# Redesigning a nanobody against a bacterial RimJ/RimL family N-acetyltransferase

Target, a RimJ/RimL family protein N-acetyltransferase: MNIPELETERLRLRAWRDSDIEPYIEMCADEEIMRHLTGKPMTRQEGWRHAAYIIGHWQLRGYGHWALEHKESGLFAGRLGFFNPEDWPGFEIGWAISRPFWRQGLAEEGARRALAYAFEEMGREELISVINPENTASIALAEKLGERYQRDDEVFGHKVSIYGMSKRDWLAANKA

Starting nanobody, numbered sequentially along the chain: EVQLVESGGGLVQAGGSLRLSCVASGIIIKLHIMAWYRQPPGNERDWVATIYRKQEAYADSVKGRFTVSRDNAKNTLYLQMNSLEPEDTATYYCWDKNSKIWGQGTLVTVSS

Co-folded model of the target and the binder:
Amino acid sequence: MNIPELETERLRLRAWRDSDIEPYIEMCADEEIMRHLTGKPMTRQEGWRHAAYIIGHWQLRGYGHWALEHKESGLFAGRLGFFNPEDWPGFEIGWAISRPFWRQGLAEEGARRALAYAFEEMGREELISVINPENTASIALAEKLGERYQRDDEVFGHKVSIYGMSKRDWLAANKA
Amino acid sequence: EVQLVESGGGLVQAGGSLRLSCVASGIIIKLHIMAWYRQPPGNERDWVATIYRKQEAYADSVKGRFTVSRDNAKNTLYLQMNSLEPEDTATYYCWDKNSKIWGQGTLVTVSS
Repeated sequence: MNIPELETERLRLRAWRDSDIEPYIEMCADEEIMRHLTGKPMTRQEGWRHAAYIIGHWQLRGYGHWALEHKESGLFAGRLGFFNPEDWPGFEIGWAISRPFWRQGLAEEGARRALAYAFEEMGREELISVINPENTASIALAEKLGERYQRDDEVFGHKVSIYGMSKRDWLAANKA
Repeated sequence: EVQLVESGGGLVQAGGSLRLSCVASGIIIKLHIMAWYRQPPGNERDWVATIYRKQEAYADSVKGRFTVSRDNAKNTLYLQMNSLEPEDTATYYCWDKNSKIWGQGTLVTVSS
């Protein structure tokens, strides 16, 4: 399988490597990162299985979350990309940034590159983000990217807010 | 005030080894992204290695030969350099990404 590599000024969005797994397990165990994603940090076993799930998603769908590499430091900085496993509410763009890279605009930078890829290269007509309603930072980013609130929903028994945008909306916002 | 002080540079023959140290004050290095850079004579600073928590990253030119590590109790960053080549000759700098502070550097000269 050929996983496309994308770049921004500061990020490389690339295929996962063995060296990404330990930092990802550490992210999954971080209370601050996981508070608004799953509500609880993961054990090491759970984090490893989640990494396998993300990597496997590429094989099963032909798209997924990239591993983010911060170019200046060479470090793994998190994950960002697309997600639509069985029983998901739709084709989702999502992100999780490791803590030392927070509040530097990296999620926005990566997400804008991924949006261009989804609408211009993958031929997508719309996408969503599935966000914990208490995750005000992710909601703010989704709105800044041009997504709008669509509805409430439930995923595996957890209340979520669905934000989304169409290709038409994206083109209007980025061509105005 | 943040201060980074490198030491351990010197003259070594090709194939040899050196261990560089960077003693930090004014920060807690285990909480920071720390890196080594080098500046060969007449050239720009090049990235060498980075460490954060359990992550290490290396420039392709040093992979397998250099190891970055730290001692949190001594607040000290290390660079173990093995199988040194004349092309590794440079002034080596310790860098803290969070404070954006550089050390003053330590010279490493590798002779044939």

All structures and binding effects described here were predicted by computation, and none is an experimental result.

1. Y52R+Q55E+A57R gave a large predicted loss relative to the starting design. All three positions lay in the binder's CDR2. Y52 had packed against target L75 and P100, and A57 against target G74. Q55 had rested on target P23, L75 and F76 while hydrogen bonding to the F76 backbone. The variant had no reliable pose, so its contacts could not be assessed. Placing three charges on a largely nonpolar surface was a plausible cause, and the starting sequence remained the working design.

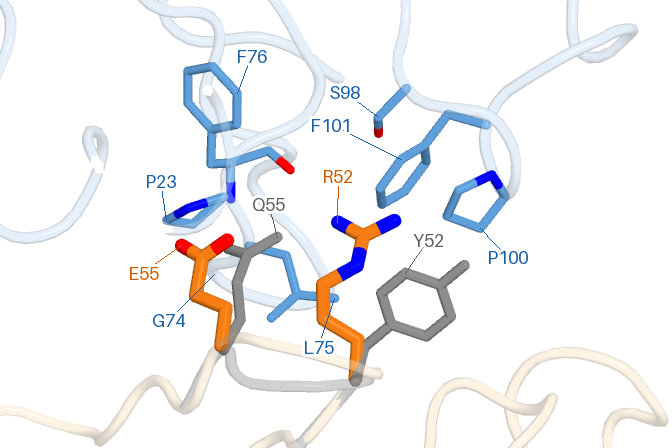
Q55E and Y52R laid onto the earlier pose near target P23, L75, F76 and P100, with old side chains in gray, new ones in orange and target residues in blue. The close-ups each come from a single predicted structure, whose polar contacts are dashed; the text goes by what most predictions agree on, which may be fewer bonds.

2. K54S+K97L+K100R produced a large predicted gain and became the working design. In CDR2, K54 had formed a salt bridge with target E22 but also lay near the like charge of target R44. The small, neutral S54 instead made hydrogen bonds to target E26, one involving backbone. In CDR3, K97 had only grazed the target, whereas L97 packed against its E72. Binder R100 formed a salt bridge with that same glutamate, where the lysine had made no lasting contact. Binder N98 also gained a hydrogen bond to the backbone of target P100, while framework W47 left target S73 and G74. Relief of repulsion and a better engaged CDR3 may both have helped, but the three contributions could not be separated.

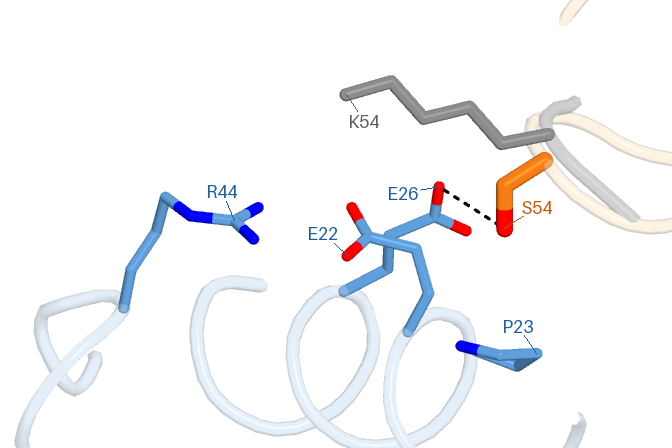
K54S beside target E22, P23, E26 and R44.

3. T50V+R53F+A57G was predicted to be very harmful and was discarded. Binder T50, in CDR2, had packed on target S73 and L75 and hydrogen bonded to the S73 backbone. Valine, similar in shape but lacking the hydroxyl, kept only the L75 contact. F53 lay against target E26 as R53 had, but offered no positive charge to the acid. G57 lost the contact with target G74 and may have made the loop more flexible. Any of these changes could have contributed.

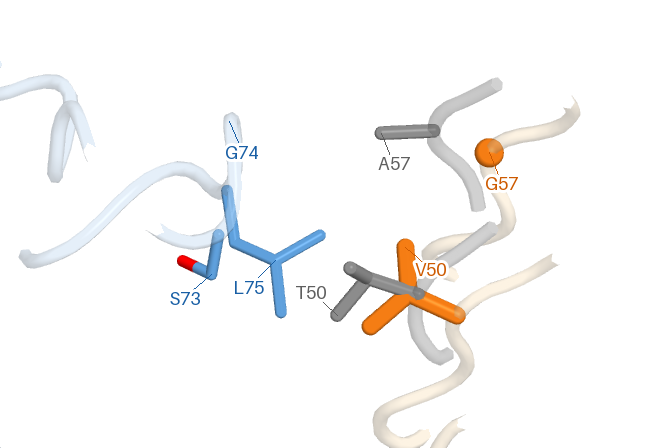
T50V and A57G with target S73, G74 and L75.

4. A predicted loss followed from I33M+E56D+A57L, leaving the working design unchanged. In CDR1, M33 touched the same target residues as I33, namely L75, P100 and F101. Position 56 in CDR2 made no steady contact with either acidic side chain, and L57 extended from target G74 to L75. Elsewhere, binder S54 gained packing on target E22, T50 lost its hold on target S73, and L97 left target E72. With contacts both gained and lost, no single cause was evident.

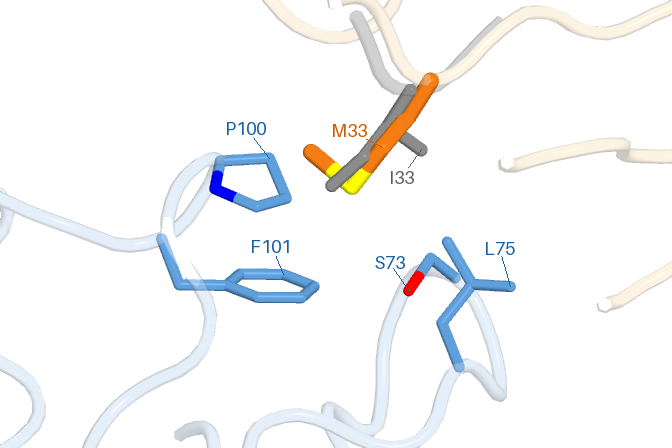
I33M among target S73, L75, P100 and F101.

5. Y52E+Q55V led to a large predicted loss and was not kept. The variant could not be placed on the target with confidence. Glutamate replaced the binder ring that had covered target L75 and P100, and valine had no side-chain group able to hydrogen bond to the backbone of target F76. As in trial 1, the paired changes suggested that at least one of binder Y52 and Q55 was important.

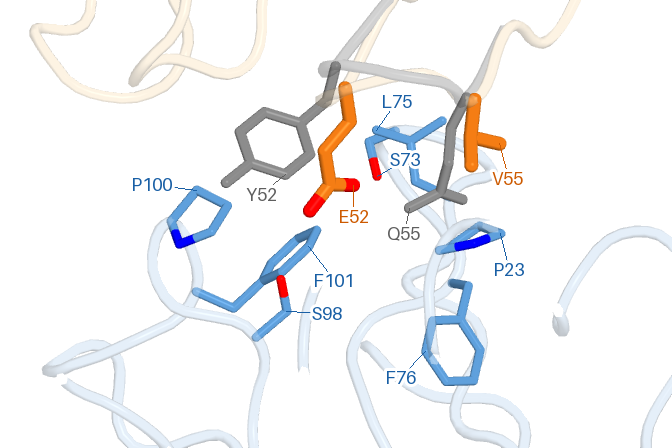
Y52E and Q55V laid onto the earlier pose near target P23, L75, F76 and P100.

6. L31P+Y52W was predicted to be strongly harmful and was set aside. Binder L31, in CDR1, had brushed target P100, and proline made no steady contact. W52 still packed on target P100 but no longer on L75. Binder S54 lost its backbone hydrogen bond with target E26, and N98 lost its bond to target P100. Meanwhile, framework Y37 bonded to the backbone of target E72, and W47 returned to target S73 and G74. This pattern suggested that the bulkier ring, the proline's backbone constraint or both had shifted the nanobody on the surface.

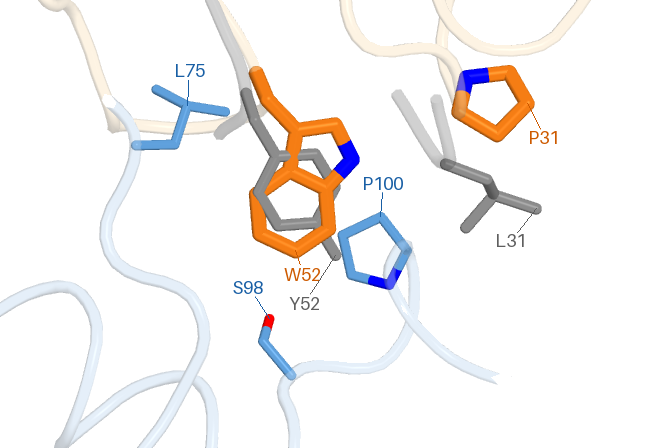
Y52W and L31P near target L75, S98 and P100.

7. For Y52F+S54T+N98E the result was a predicted loss, so the working design stood. Binder F52 preserved the packing on target L75 and P100. T54 packed on target E22 and E26 and kept one hydrogen bond to E26, but lost the one involving backbone. E98 gave up the bond to the target P100 backbone, as expected if asparagine had been the donor, a role a carboxylate cannot fill. The framework contacts seen in trial 6 reappeared, but apparently did not compensate.

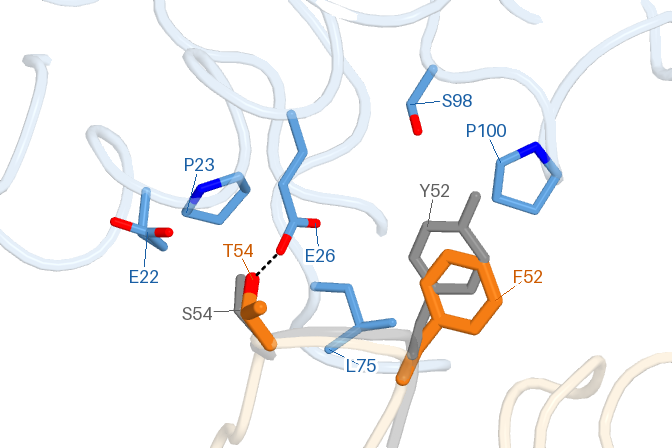
S54T and Y52F with target E22, E26, L75 and P100.

8. N98Y alone was predicted to be harmful and was rejected. The binder's asparagine had hydrogen bonded to the backbone of target P100, whereas tyrosine found no stable contact. Neighboring L97 also lost its packing on target E72. This single mutation showed that the model preferred asparagine here, probably because its short amide reached the target backbone and helped hold CDR3 in place.

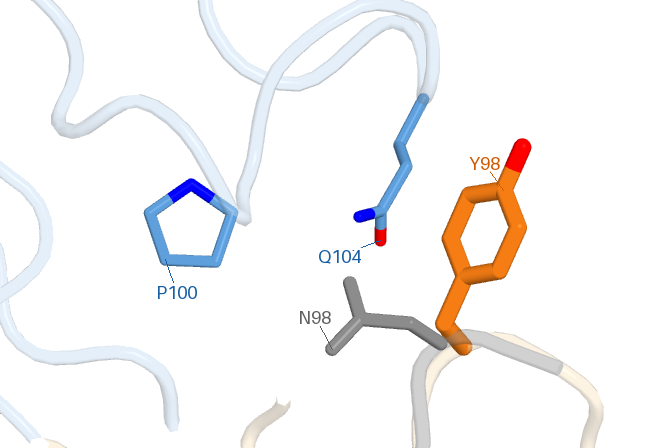
N98Y near target P100 and Q104.

9. I33F+T50M brought a large predicted loss and was dropped. Binder I33 had fitted against target L75, P100 and F101, and T50 against target S73 and L75. No dependable pose emerged for the variant. Both mutations put larger side chains in place of compact, branched ones around the same target leucine, so crowding was a reasonable but unconfirmed explanation.

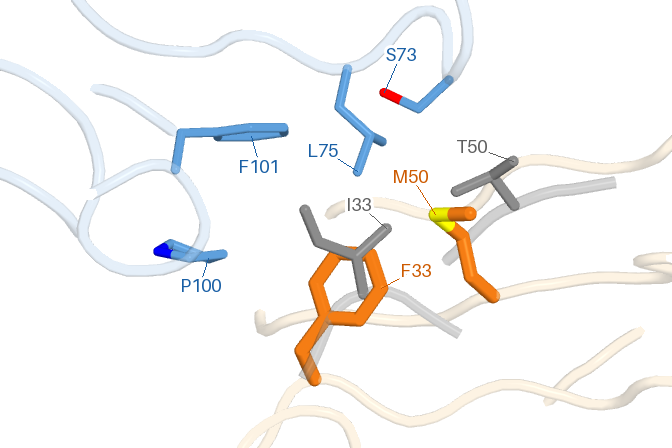
I33F and T50M with target S73, L75, P100 and F101.

10. A57L on its own was predicted to be helpful and joined the working design. The binder's alanine had touched only target G74, while leucine also reached L75, presumably burying more nonpolar surface. Binder L97 gained packing on target S73. T50 lost both its packing and its hydrogen bond with that serine, which indicated that the bond was dispensable in this setting. A57L had also been present in trial 4, so the loss there probably came from I33M, E56D or their combination with it.

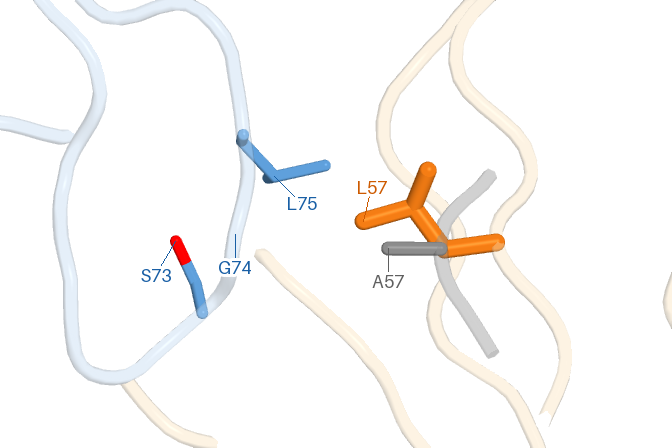
A57L beside target S73, G74 and L75.

11. With R53Y+S54K+L97K came a large predicted loss, and none of the three was retained. The model gave no trustworthy pose. Binder R53 had by then made only glancing contact with target E26 and D30, but S54 had been hydrogen bonded to target E26, and L97 had packed on target E72 and S73. Restoring the two lysines undid part of trial 2 and probably sacrificed those interactions, although R53Y could also have contributed.

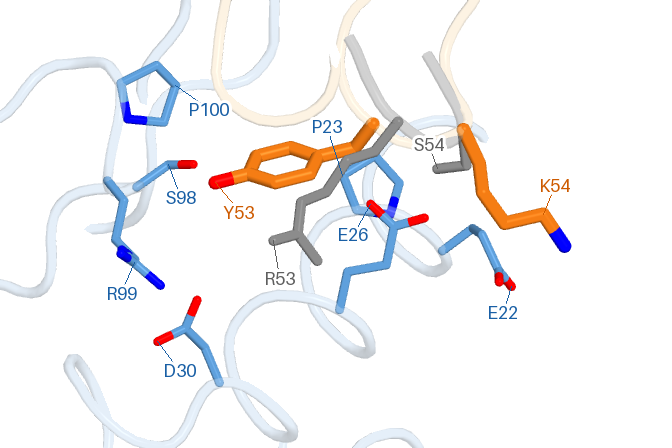
R53Y and S54K laid onto the earlier pose near target E22, P23, E26 and D30.

12. The single mutation Q55I was predicted to be severely harmful and was not adopted. No convincing pose remained. The binder's glutamine had combined packing on target P23, L75 and F76 with a hydrogen bond to the F76 backbone. Isoleucine could supply nonpolar surface, but it was branched and had no amide. Together with the glutamate and valine variants, this suggested that the site needed a slender, neutral side chain with a hydrogen bond donor at its tip.

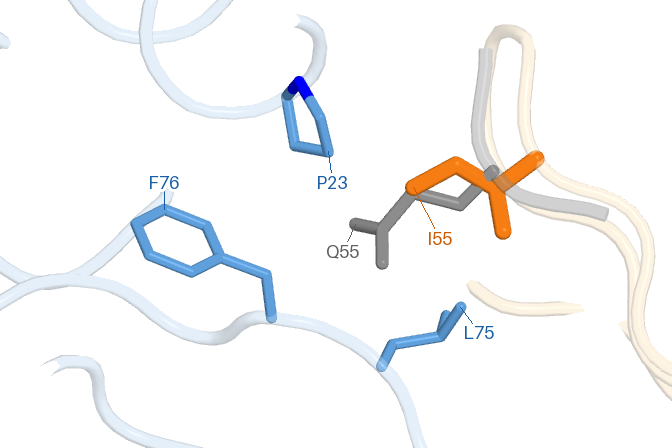
Q55I with target P23, L75 and F76.

13. L31Y+L97K caused a large predicted loss, and the working design was kept. Binder Y31 gained packing on target R99. K97, however, only skimmed target H70 and E72, where leucine had packed on E72 and S73. Binder R100 also lost its salt bridge with target E72, and T50 lost contact with target L75. The lysine was the likelier cause, though it was not tested alone. A nearby target glutamate had not been enough to give it a salt bridge.

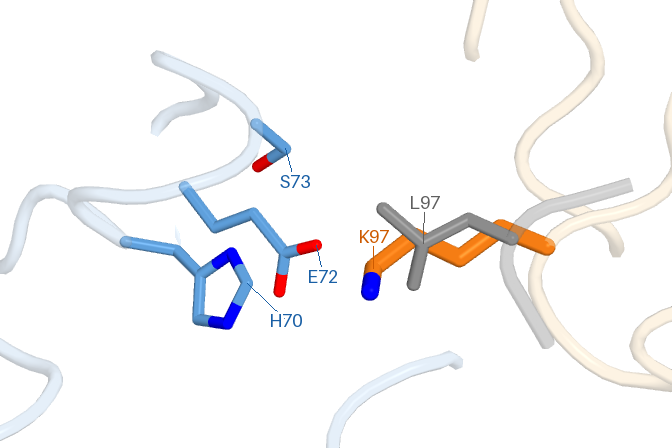
L97K near target H70, E72 and S73.

14. I33V+N98L+R100V was predicted to be highly harmful and was not carried forward. Binder V33, one carbon shorter than isoleucine, kept target L75 and P100 but no longer reached F101. L98 packed on target P100 in place of hydrogen bonding to its backbone. Binder V100 could not form the salt bridge with target E72, and L97 slipped off target S73. Each mutation removed a specific interaction, so the loss may have been cumulative.

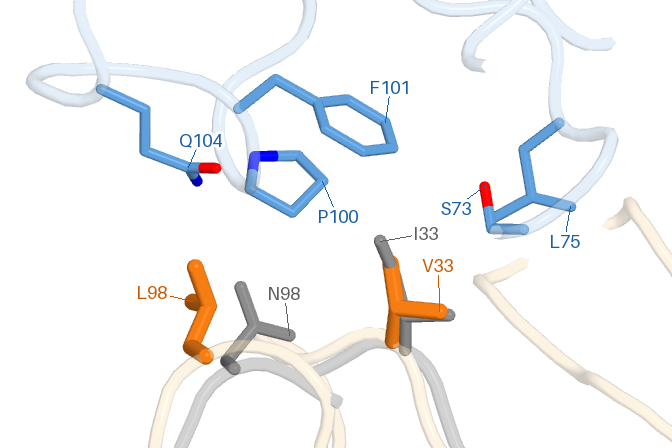
I33V and N98L among target S73, L75, P100, F101 and Q104.

15. I28E+L31W yielded a predicted gain and entered the working design. Position 28, in the binder's CDR1, made no steady target contact before or after. Binder L31 had scarcely reached target P100, whereas W31 packed on target R99. A broad aromatic ring suits the long side chain and flat charged group of arginine, which made W31 the more evident source of the gain, although I28E could not be excluded. Y31 had reached the same arginine in trial 13, where L97K may have masked any benefit.

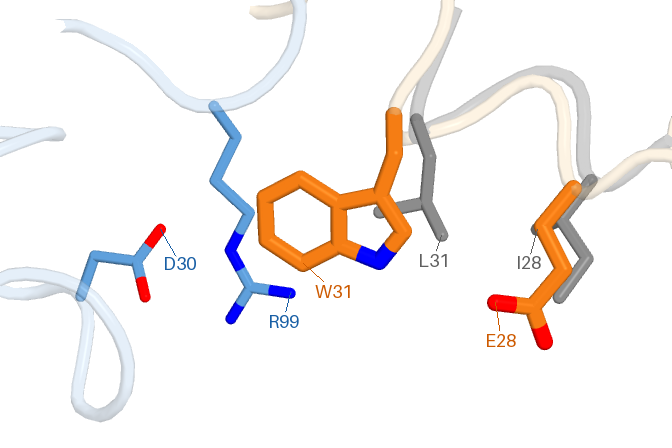
L31W and I28E near target D30 and R99.

The best design overall carried I28E+L31W+K54S+A57L+K97L+K100R. It had a confidently modelled interface and represented a large predicted gain over the start.

Final nanobody: EVQLVESGGGLVQAGGSLRLSCVASGIEIKWHIMAWYRQPPGNERDWVATIYRSQELYADSVKGRFTVSRDNAKNTLYLQMNSLEPEDTATYYCWDLNSRIWGQGTLVTVSS

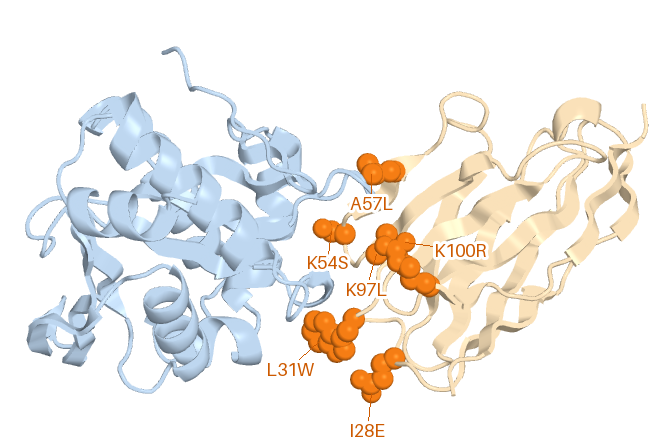
The final complex, with the target in pale blue, the binder in pale orange and the side chains that differ from the start as orange spheres.

The predictions favored a binder that closely covered the nonpolar patch around target L75, P100 and F101. On the binder, this meant a compact isoleucine at 33, threonine at 50, tyrosine at 52 against target P100, and leucine at 57 across target G74 and L75. Binder Q55 and N98 had the clearest support among the polar residues. Each offered a neutral amide to the target backbone, at F76 and P100 respectively, and neither could be replaced without a predicted loss.

Around this patch, the favored binder residues were a small serine at 54 for target E26, leucine at 97 and arginine at 100 for target E72, and a large aromatic at 31 for target R99, though these preferences all came from combined mutations. The predictions argued against putting charges on the nonpolar patch, enlarging binder positions 33 and 50 together, restoring lysine at 54 or 97, and exchanging either amide for a hydrophobic or acidic side chain.